Client: The site on the bacterial UPF0237 protein UC3_00833 mixes greasy methionines and valines with polar and charged side chains, largely on strands. How does a nanobody cover the first kind without stranding the second?

Target: MRGILTVVGKDKVGIIAGVSQELAALNLNILDVSQTIMDNYFTMMMVLSLEKSTVSFEEIREKLNVLGQSLGVTIHIQNEEIFNTMHKL

Starting nanobody: QLQLQESGPGLVKPSETLSLTCTVSGGSVSGVVDIDSWIRQPPGKGLEWIGHILGGVLTLYNPSLENRVTISVDTSKNQFSLKLSSVTAADTAVYYCARHQIDPDELTDEEYRGQGTLVTVSS

Folding the sequences together gives this model.
């Protein structure tokens, strides 16, 4: 099972490091990364393996949302079971 | 207050290309980054994510569809589009477009979804 992580915010030192540390703590393996700067905003997408996670997808989403607040960026995550994302929005 | 509207043919023949457009109205908001997505729901099944495009630049597609799908943006018309090639009856579904509008200054994330449009693949 895979997740799609999106990070958007003002570019600053430590965004990738902070995100990567949290993903490691949640036991989420990074499979692919694409990153660019758009109109002075940092934008990044990652494909993650959720296979070895010890917590639910909802807990992953909440922890990443909290991390985004602390890093000053918006972090959005979806899993391959897209219907859960649609129901919660 | 964005409004999203799907448009395109409701009937597509097998092996042809399904083509849909999402038109976004309700004004423009500067200083935001958009994630534009296509999702579908086959009859009697759950929602399936097709793909998205971040900021009009970074694309990511569902691996099960990636060799057949293209998502593109036309910023001059405030539209984004889906093309799905070589369709079969399995591609019959209600297709939705969606936009996550991210304000990086306010750290807010707003989602807007279209009403959905049924596309039937039948000879």
């Amino acid at each position: 099972m895979r997740g799609i992580l999106t990070v958007v915010g003002k570019d600053k030192v430590g965004i990738i490091a902070g995100v990567s540390q949290e993903l490691a703590a949640l036991n989420l393996n990074i499979l692919d990364v694409s990153q660019t700067i758009m109109d002075n905003y940092f934008t990044m997408m990652m494909v993650l393996s959720l296979e070895k996670s010890t917590v639910s997808f909802e807990e992953i989403r909440e922890k990443l949302n909290v991390l985004g607040q602390s890093l000053g960026v918006t972090i959005h995550i979806q899993n391959e079971e897209i219907f859960n994302t649609m129901h919660k929005l | 207050q964005l409004q999203l509207q799907e448009s395109g043919p409701g009937l597509v023949k097998p092996s042809e290309t399904l083509s849909l457009t999402c038109t976004v109205s309700g004004g423009s908001v500067s200083g935001v980054v958009d994630i534009d997505s296509w999702i579908r729901q086959p009859p009697g099944k759950g929602l399936e994510w097709i793909g998205h495009i971040l900021g009009g630049v970074l694309t990511l597609y569902n691996p099960s569809l990636e060799n057949r799908v293209t998502i593109s943006v036309d910023t001059s018309k405030n539209q984004f589009s889906l093309k799905l090639s070589s369709v079969t009856a399995a591609d019959t579904a209600v297709y939705y477009c969606a936009r996550h509008q991210i304000d990086p200054d306010e750290l807010t994330d707003e989602e807007y979804r279209g009403q959905g449009t049924l596309v039937t693949v039948s000879s």

Consultant: We can compare variants, each against the current lead. Every verdict on binding here comes from scoring the interface of a predicted structure, with nothing measured. Mutations are all in the binder, and numbering runs sequentially along each chain, not by an antibody scheme.

Client: The first round puts serine in place of Leu54 and valine in place of Asp105.

Consultant: Predicted binding is weaker. In CDR2, Leu54 lies against target Thr6, Thr43 and Met45, while Asp105 in CDR3 forms a salt bridge with target Lys10. The variant has no reliable placement, and losing either interaction could be responsible.

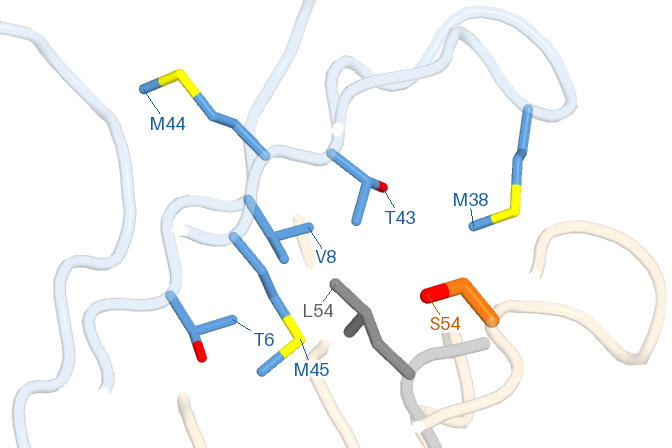
Serine in place of Leu54 near target Thr6, Thr43 and Met45, with the old side chain gray, the new one orange and target residues blue. In every panel, a dashed line is a polar contact in that particular model; only those that persist from model to model count as bonds in the text.

Client: What about isoleucine in place of Leu58 and glutamate in place of Gln101?

Consultant: Predicted binding is essentially unchanged, so the start remains the current lead. Ile58 in CDR2 keeps target Ser34, Thr36 and Met45 and adds Gln35 and Thr43, without evident benefit. Neither residue at CDR3 position 101 steadily touches the target.

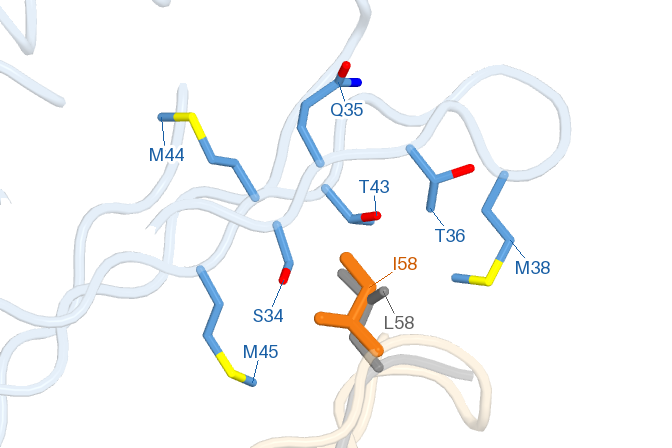
Isoleucine in place of Leu58, near target Ser34, Thr36 and Met45.

Client: Glutamine in place of Asp105, with asparagine in place of Asp109?

Consultant: That is inferior by the score. CDR3 loses two negative charges, one paired with target Lys10 and one grazing target Thr74 and His76. With no dependable pose, their roles remain uncertain.

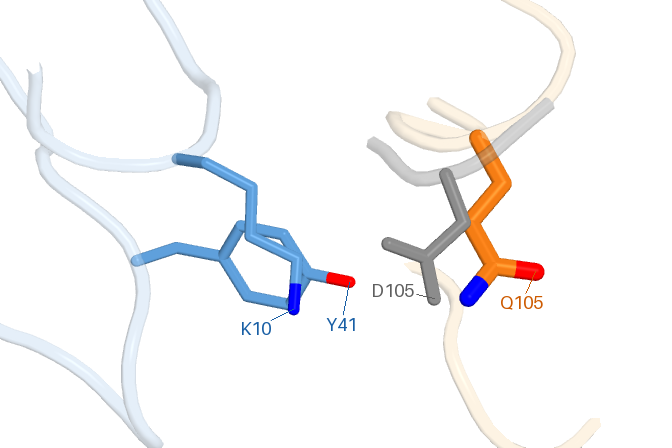
Glutamine in place of Asp105, near target Lys10 and Tyr41.

Client: Leucine in place of Gly55, and glutamine in place of Leu107?

Consultant: Predicted binding is reduced. Gly55 in CDR2 skims target Met38, and Leu107 in CDR3 rests on target Gly72 and Val73. Added bulk might strain one loop, or added polarity loosen the other, but the new arrangement is unresolved.

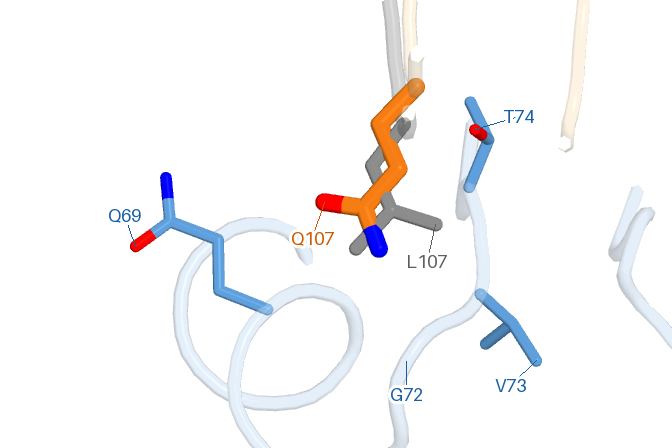
Glutamine in place of Leu107, near target Gly72 and Val73.

Client: And glutamine in place of Leu107 with glutamate in place of Asp105?

Consultant: This pair is about level by the score and is not kept. Gln107 only brushes the patch leucine covered, while the longer Glu105 retains the bridge to target Lys10 and hydrogen-bonds to target Tyr41. The effects may cancel.

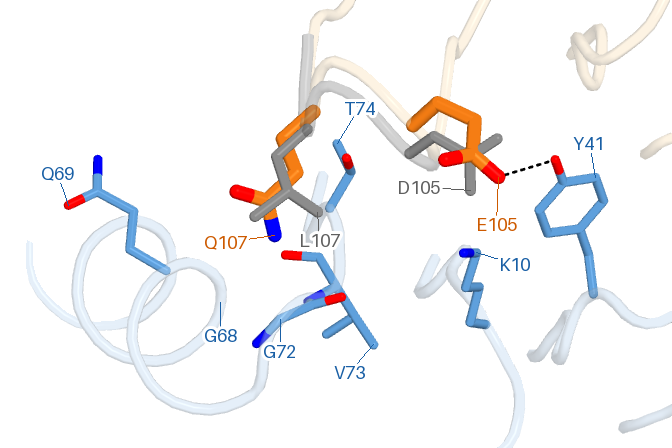
Glutamine in place of Leu107 and glutamate in place of Asp105, near target Lys10, Tyr41 and Val73.

Client: Arginine in place of Gly31, plus aspartate in place of Leu54?

Consultant: Predicted binding is weaker. Gly31 in CDR1 hardly reaches target Tyr41, whereas Leu54 covers target Met45 and nearby threonines. Burying a charge there is plausibly costly, though no trustworthy complex emerges and arginine may contribute.

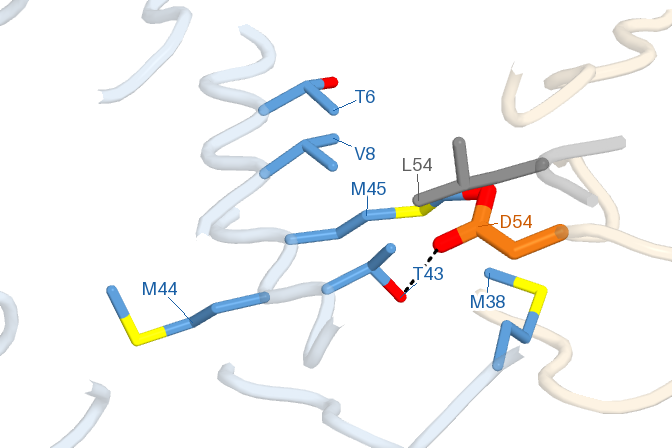
Aspartate in place of Leu54, near target Thr6, Thr43 and Met45.

Client: Valine in place of Gly55, with asparagine in place of Asp109?

Consultant: The variant is inferior by the score. It cannot be placed reliably, and the light original contacts, with target Met38, Thr74 and His76, do not explain why.

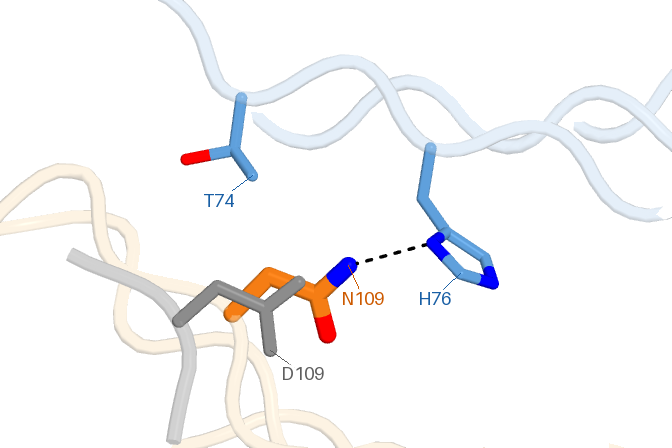
Asparagine in place of Asp109, near target Thr74 and His76.

Client: Aspartate in place of Val33, and glycine in place of His100?

Consultant: Predicted binding is reduced. The binder's Val33, in CDR1, meets target Val8 and Tyr41, and His100 in CDR3 leans on target His76. Charging one contact and deleting the other probably costs packing, although the resulting pose is uncertain.

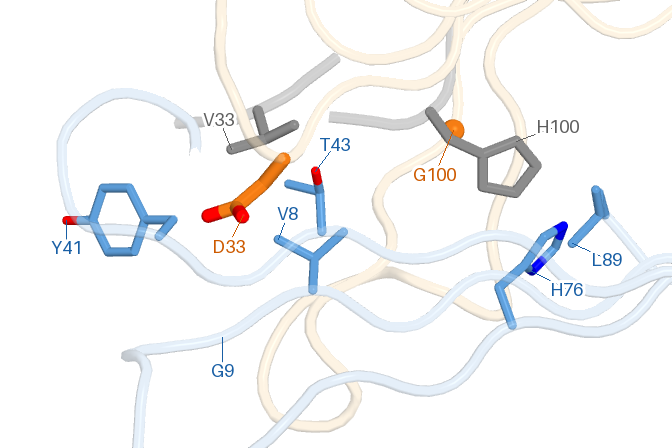
Aspartate in place of Val33 and glycine in place of His100, overlaid on the earlier pose near target Val8, Tyr41 and His76.

Client: Valine in place of Ile35, and isoleucine in place of Leu54?

Consultant: Predicted binding is improved, making this the current lead. The smaller Val35 in CDR1 eases off target Thr6. Ile54 exchanges target Thr6 for Met38, keeping Thr43 and Met45, and binder Leu58 gains target Thr43. The hydrophobic surfaces may fit better, but neither mutation can take sole credit.

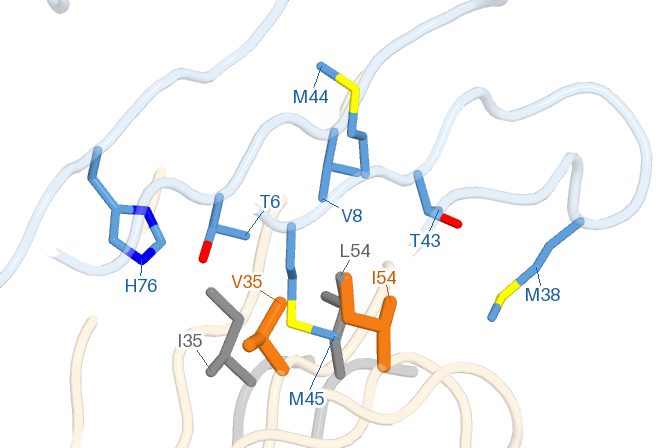
Isoleucine in place of Leu54 and valine in place of Ile35, near target Thr6, Met38 and Met45.

Client: Arginine in place of Leu60, with isoleucine in place of Leu107?

Consultant: Predicted binding is far weaker. Leu60 in CDR2 spans target Asp32, Ser34, Met45, Met46 and Val47, a largely nonpolar patch that may not suit arginine. Isoleucine could also fit poorly against target Gly72 and Val73. No convincing pose settles it.

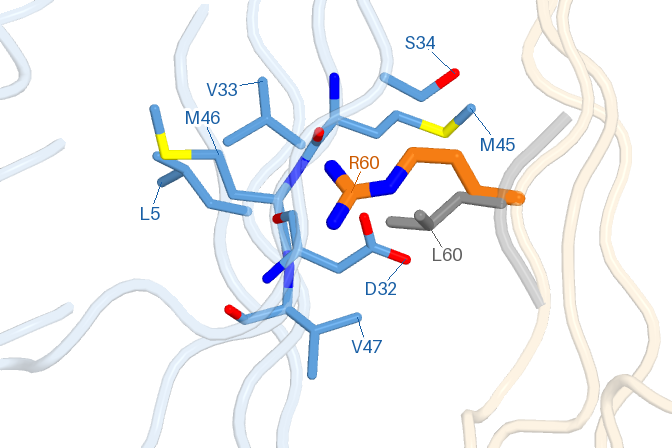
Arginine in place of Leu60, overlaid on the earlier pose near target Asp32, Met45 and Val47.

Client: Isoleucine in place of Leu58, and aspartate in place of Leu107?

Consultant: That is far inferior by the score, and its placement is unreliable. Ile58 was tolerated in the starting background, so suspicion falls on putting a charge where leucine covers target Gly72 and Val73.

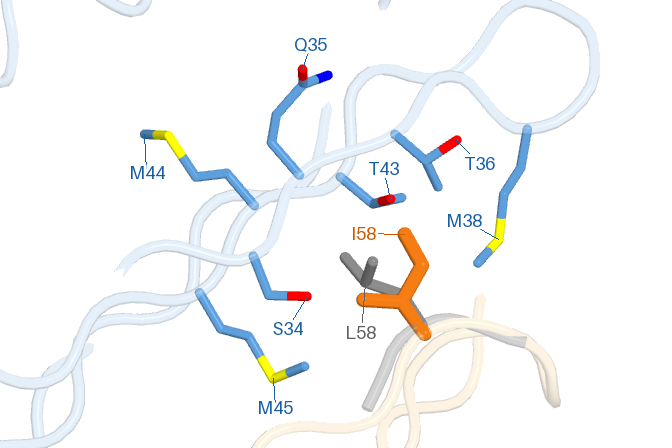
Isoleucine in place of Leu58, overlaid on the earlier pose near target Ser34, Thr36 and Met45.

Client: Phenylalanine in place of Leu60, with isoleucine in place of Leu107?

Consultant: Predicted binding is greatly reduced, with no credible docking. Both side chains remain hydrophobic, so shape seems to matter around target Met45 or Val73. Since both Leu60 variants include Ile107, the positions cannot be separated.

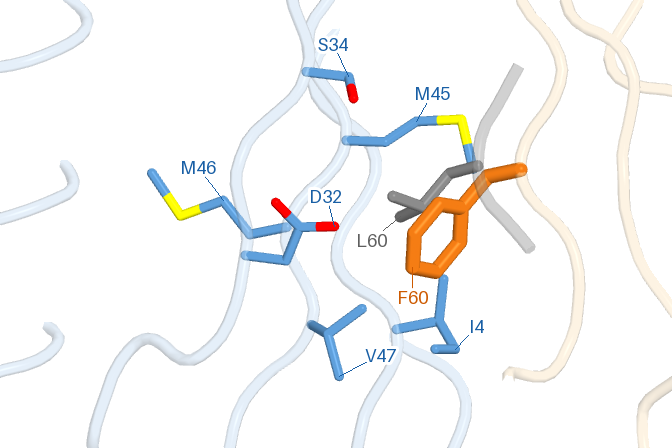
Phenylalanine in place of Leu60, near target Ile4, Met45 and Val47.

Client: Proline in place of Gly55, and glycine in place of His100?

Consultant: Predicted binding is weaker. Pro55 has no steady partner, and Gly100 nearly lets go of target His76. Binder Ile54 also loses target Met38 and Thr43, perhaps because proline reshapes CDR2. New contacts elsewhere apparently do not compensate.

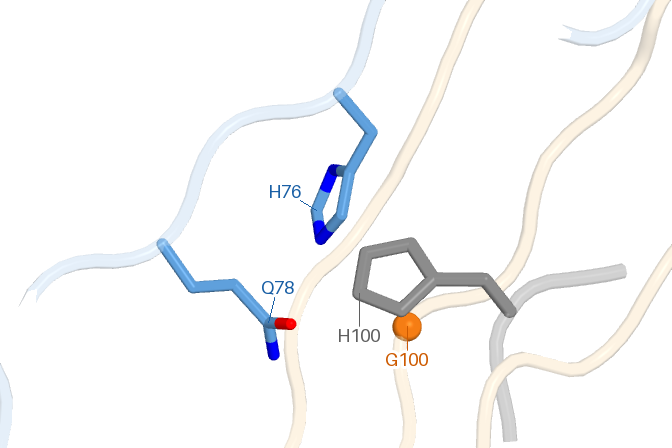
Glycine in place of His100, near target His76 and Gln78.

Client: Aspartate in place of Gly31, and arginine in place of His100?

Consultant: This is superior by the score and becomes the current lead. Arg100 keeps the packing against target His76 and adds a hydrogen bond. Asp31 makes no lasting contact, but its neighbour Val32 gains target Met38 and Tyr41, so either mutation could help.

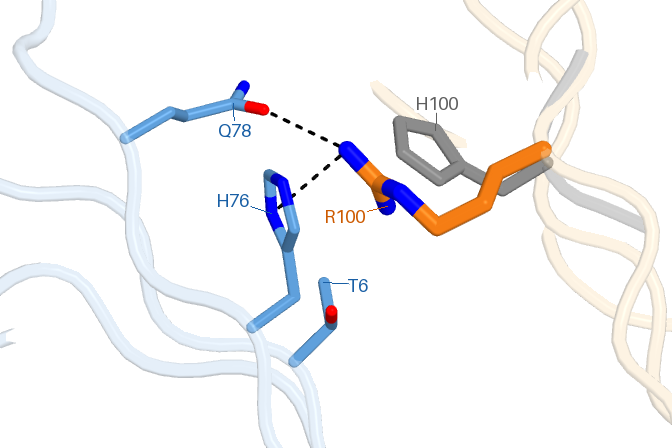
Arginine in place of His100, near target Thr6, His76 and Gln78.

Client: Leucine in place of Ile54, with asparagine in place of Leu107?

Consultant: Predicted binding is reduced. Position 54 keeps its partners, while Asn107 trades packing on target Gln69, Gly72 and Val73 for a hydrogen bond to Thr74. That looks like a poor exchange, though binder Val32 also loses its new contacts.

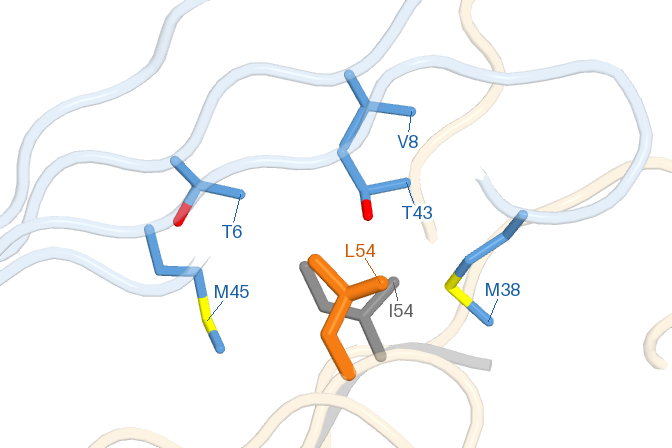
Leucine in place of Ile54, near target Met38, Thr43 and Met45.

Client: Leucine in place of Arg100, with glutamine in place of Leu107?

Consultant: The result is inferior by the score. Leu100 still touches target His76, without the hydrogen bond, and Gln107 merely skims the patch around target Val73. Binder Val32 and Val33 both lose target Tyr41, so looser packing may be responsible.

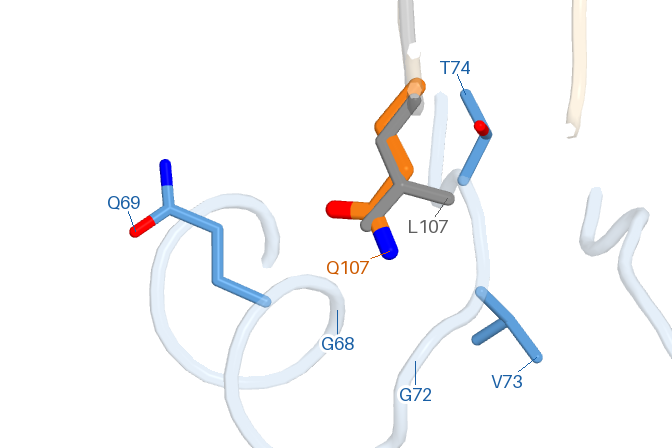
Glutamine in place of Leu107, near target Gln69, Gly72 and Val73.

Client: Leucine in place of both Ile54 and Arg100?

Consultant: Predicted binding is stronger, and this becomes the current lead. Leu54 retains target Met38, Thr43 and Met45, while Leu100 reaches target Thr6 as well as His76. The gain comes despite losing the bridge from binder Asp105 to target Lys10. Each mutation fared worse alongside a polar residue at 107, which suggests that losing Leu107 hurt those two rounds.

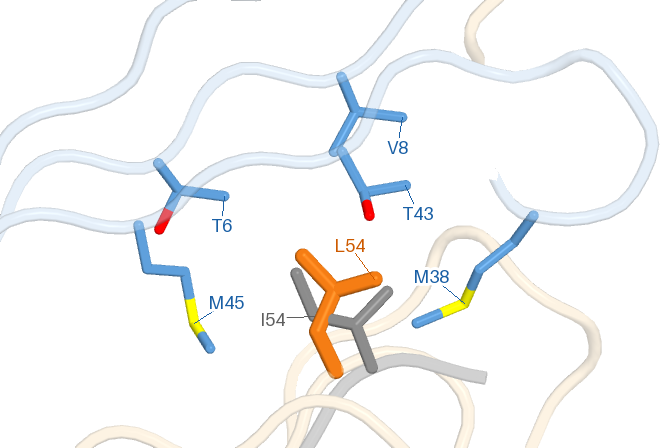
Leucine in place of Ile54, near target Thr6, Met38 and Met45.

Client: Lysine in place of Glu110, and isoleucine in place of Glu111?

Consultant: Predicted binding is much weaker. In CDR3, position 110 has no steady partner either way. Ile111 gives up glutamate's hydrogen bond to target His76 and settles against target Ile82, Phe83 and Met86, with a backbone hydrogen bond to His87. Meanwhile binder Val33 and Ile102 lose target Val8, and Pro104 loses target Tyr41, suggesting a shift away from the strands.

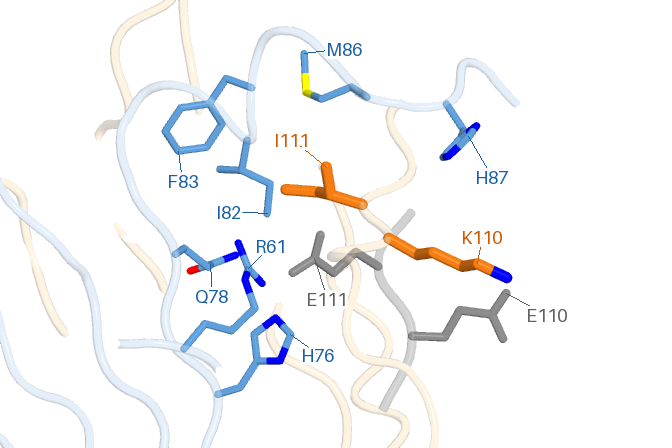
Isoleucine in place of Glu111 and lysine in place of Glu110, near target His76, Phe83 and Met86.

Client: Which design is best overall?

Consultant: The one with aspartate in place of Gly31, valine in place of Ile35 and leucine in place of His100, with position 54 back at leucine. It is far superior to the start by the score, and its predicted interface is moderately confident.

Its sequence: QLQLQESGPGLVKPSETLSLTCTVSGGSVSDVVDVDSWIRQPPGKGLEWIGHILGGVLTLYNPSLENRVTISVDTSKNQFSLKLSSVTAADTAVYYCARLQIDPDELTDEEYRGQGTLVTVSS

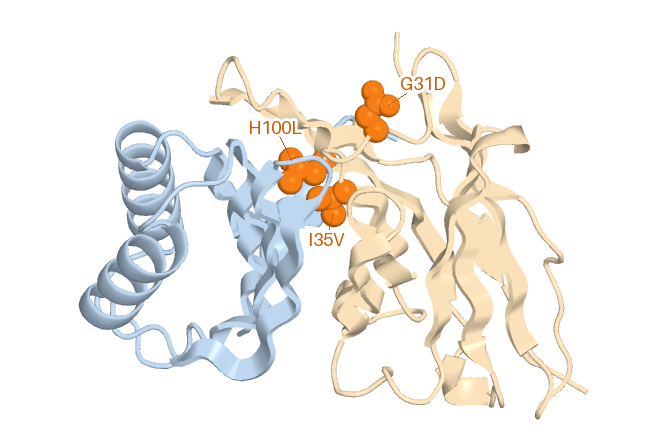
The whole complex, with the target pale blue, the binder pale orange and side chains that differ from the start as orange spheres.

Client: So what does this target want from a binder?

Consultant: The predictions favor aliphatic side chains over its strands: binder Leu54, Leu58 and Leu60 around target Met45, binder Val33 and Ile102 on target Val8, and binder Leu100 across target Thr6 and His76. They also favor keeping Leu107 against target Gly72 and Val73. Binder Asp109 and Glu111 supply hydrogen bonds to target His76, and framework Leu47 and Trp49 cover target Phe83. The salt bridge to target Lys10 appears dispensable.

Because the mutations come in pairs, the cautions are inferences. The predictions favor keeping Gly55 and Glu111, and avoiding polar residues at 54, charge at 33, glycine at 100, and replacements for the leucines at 60 and 107, even hydrophobic ones.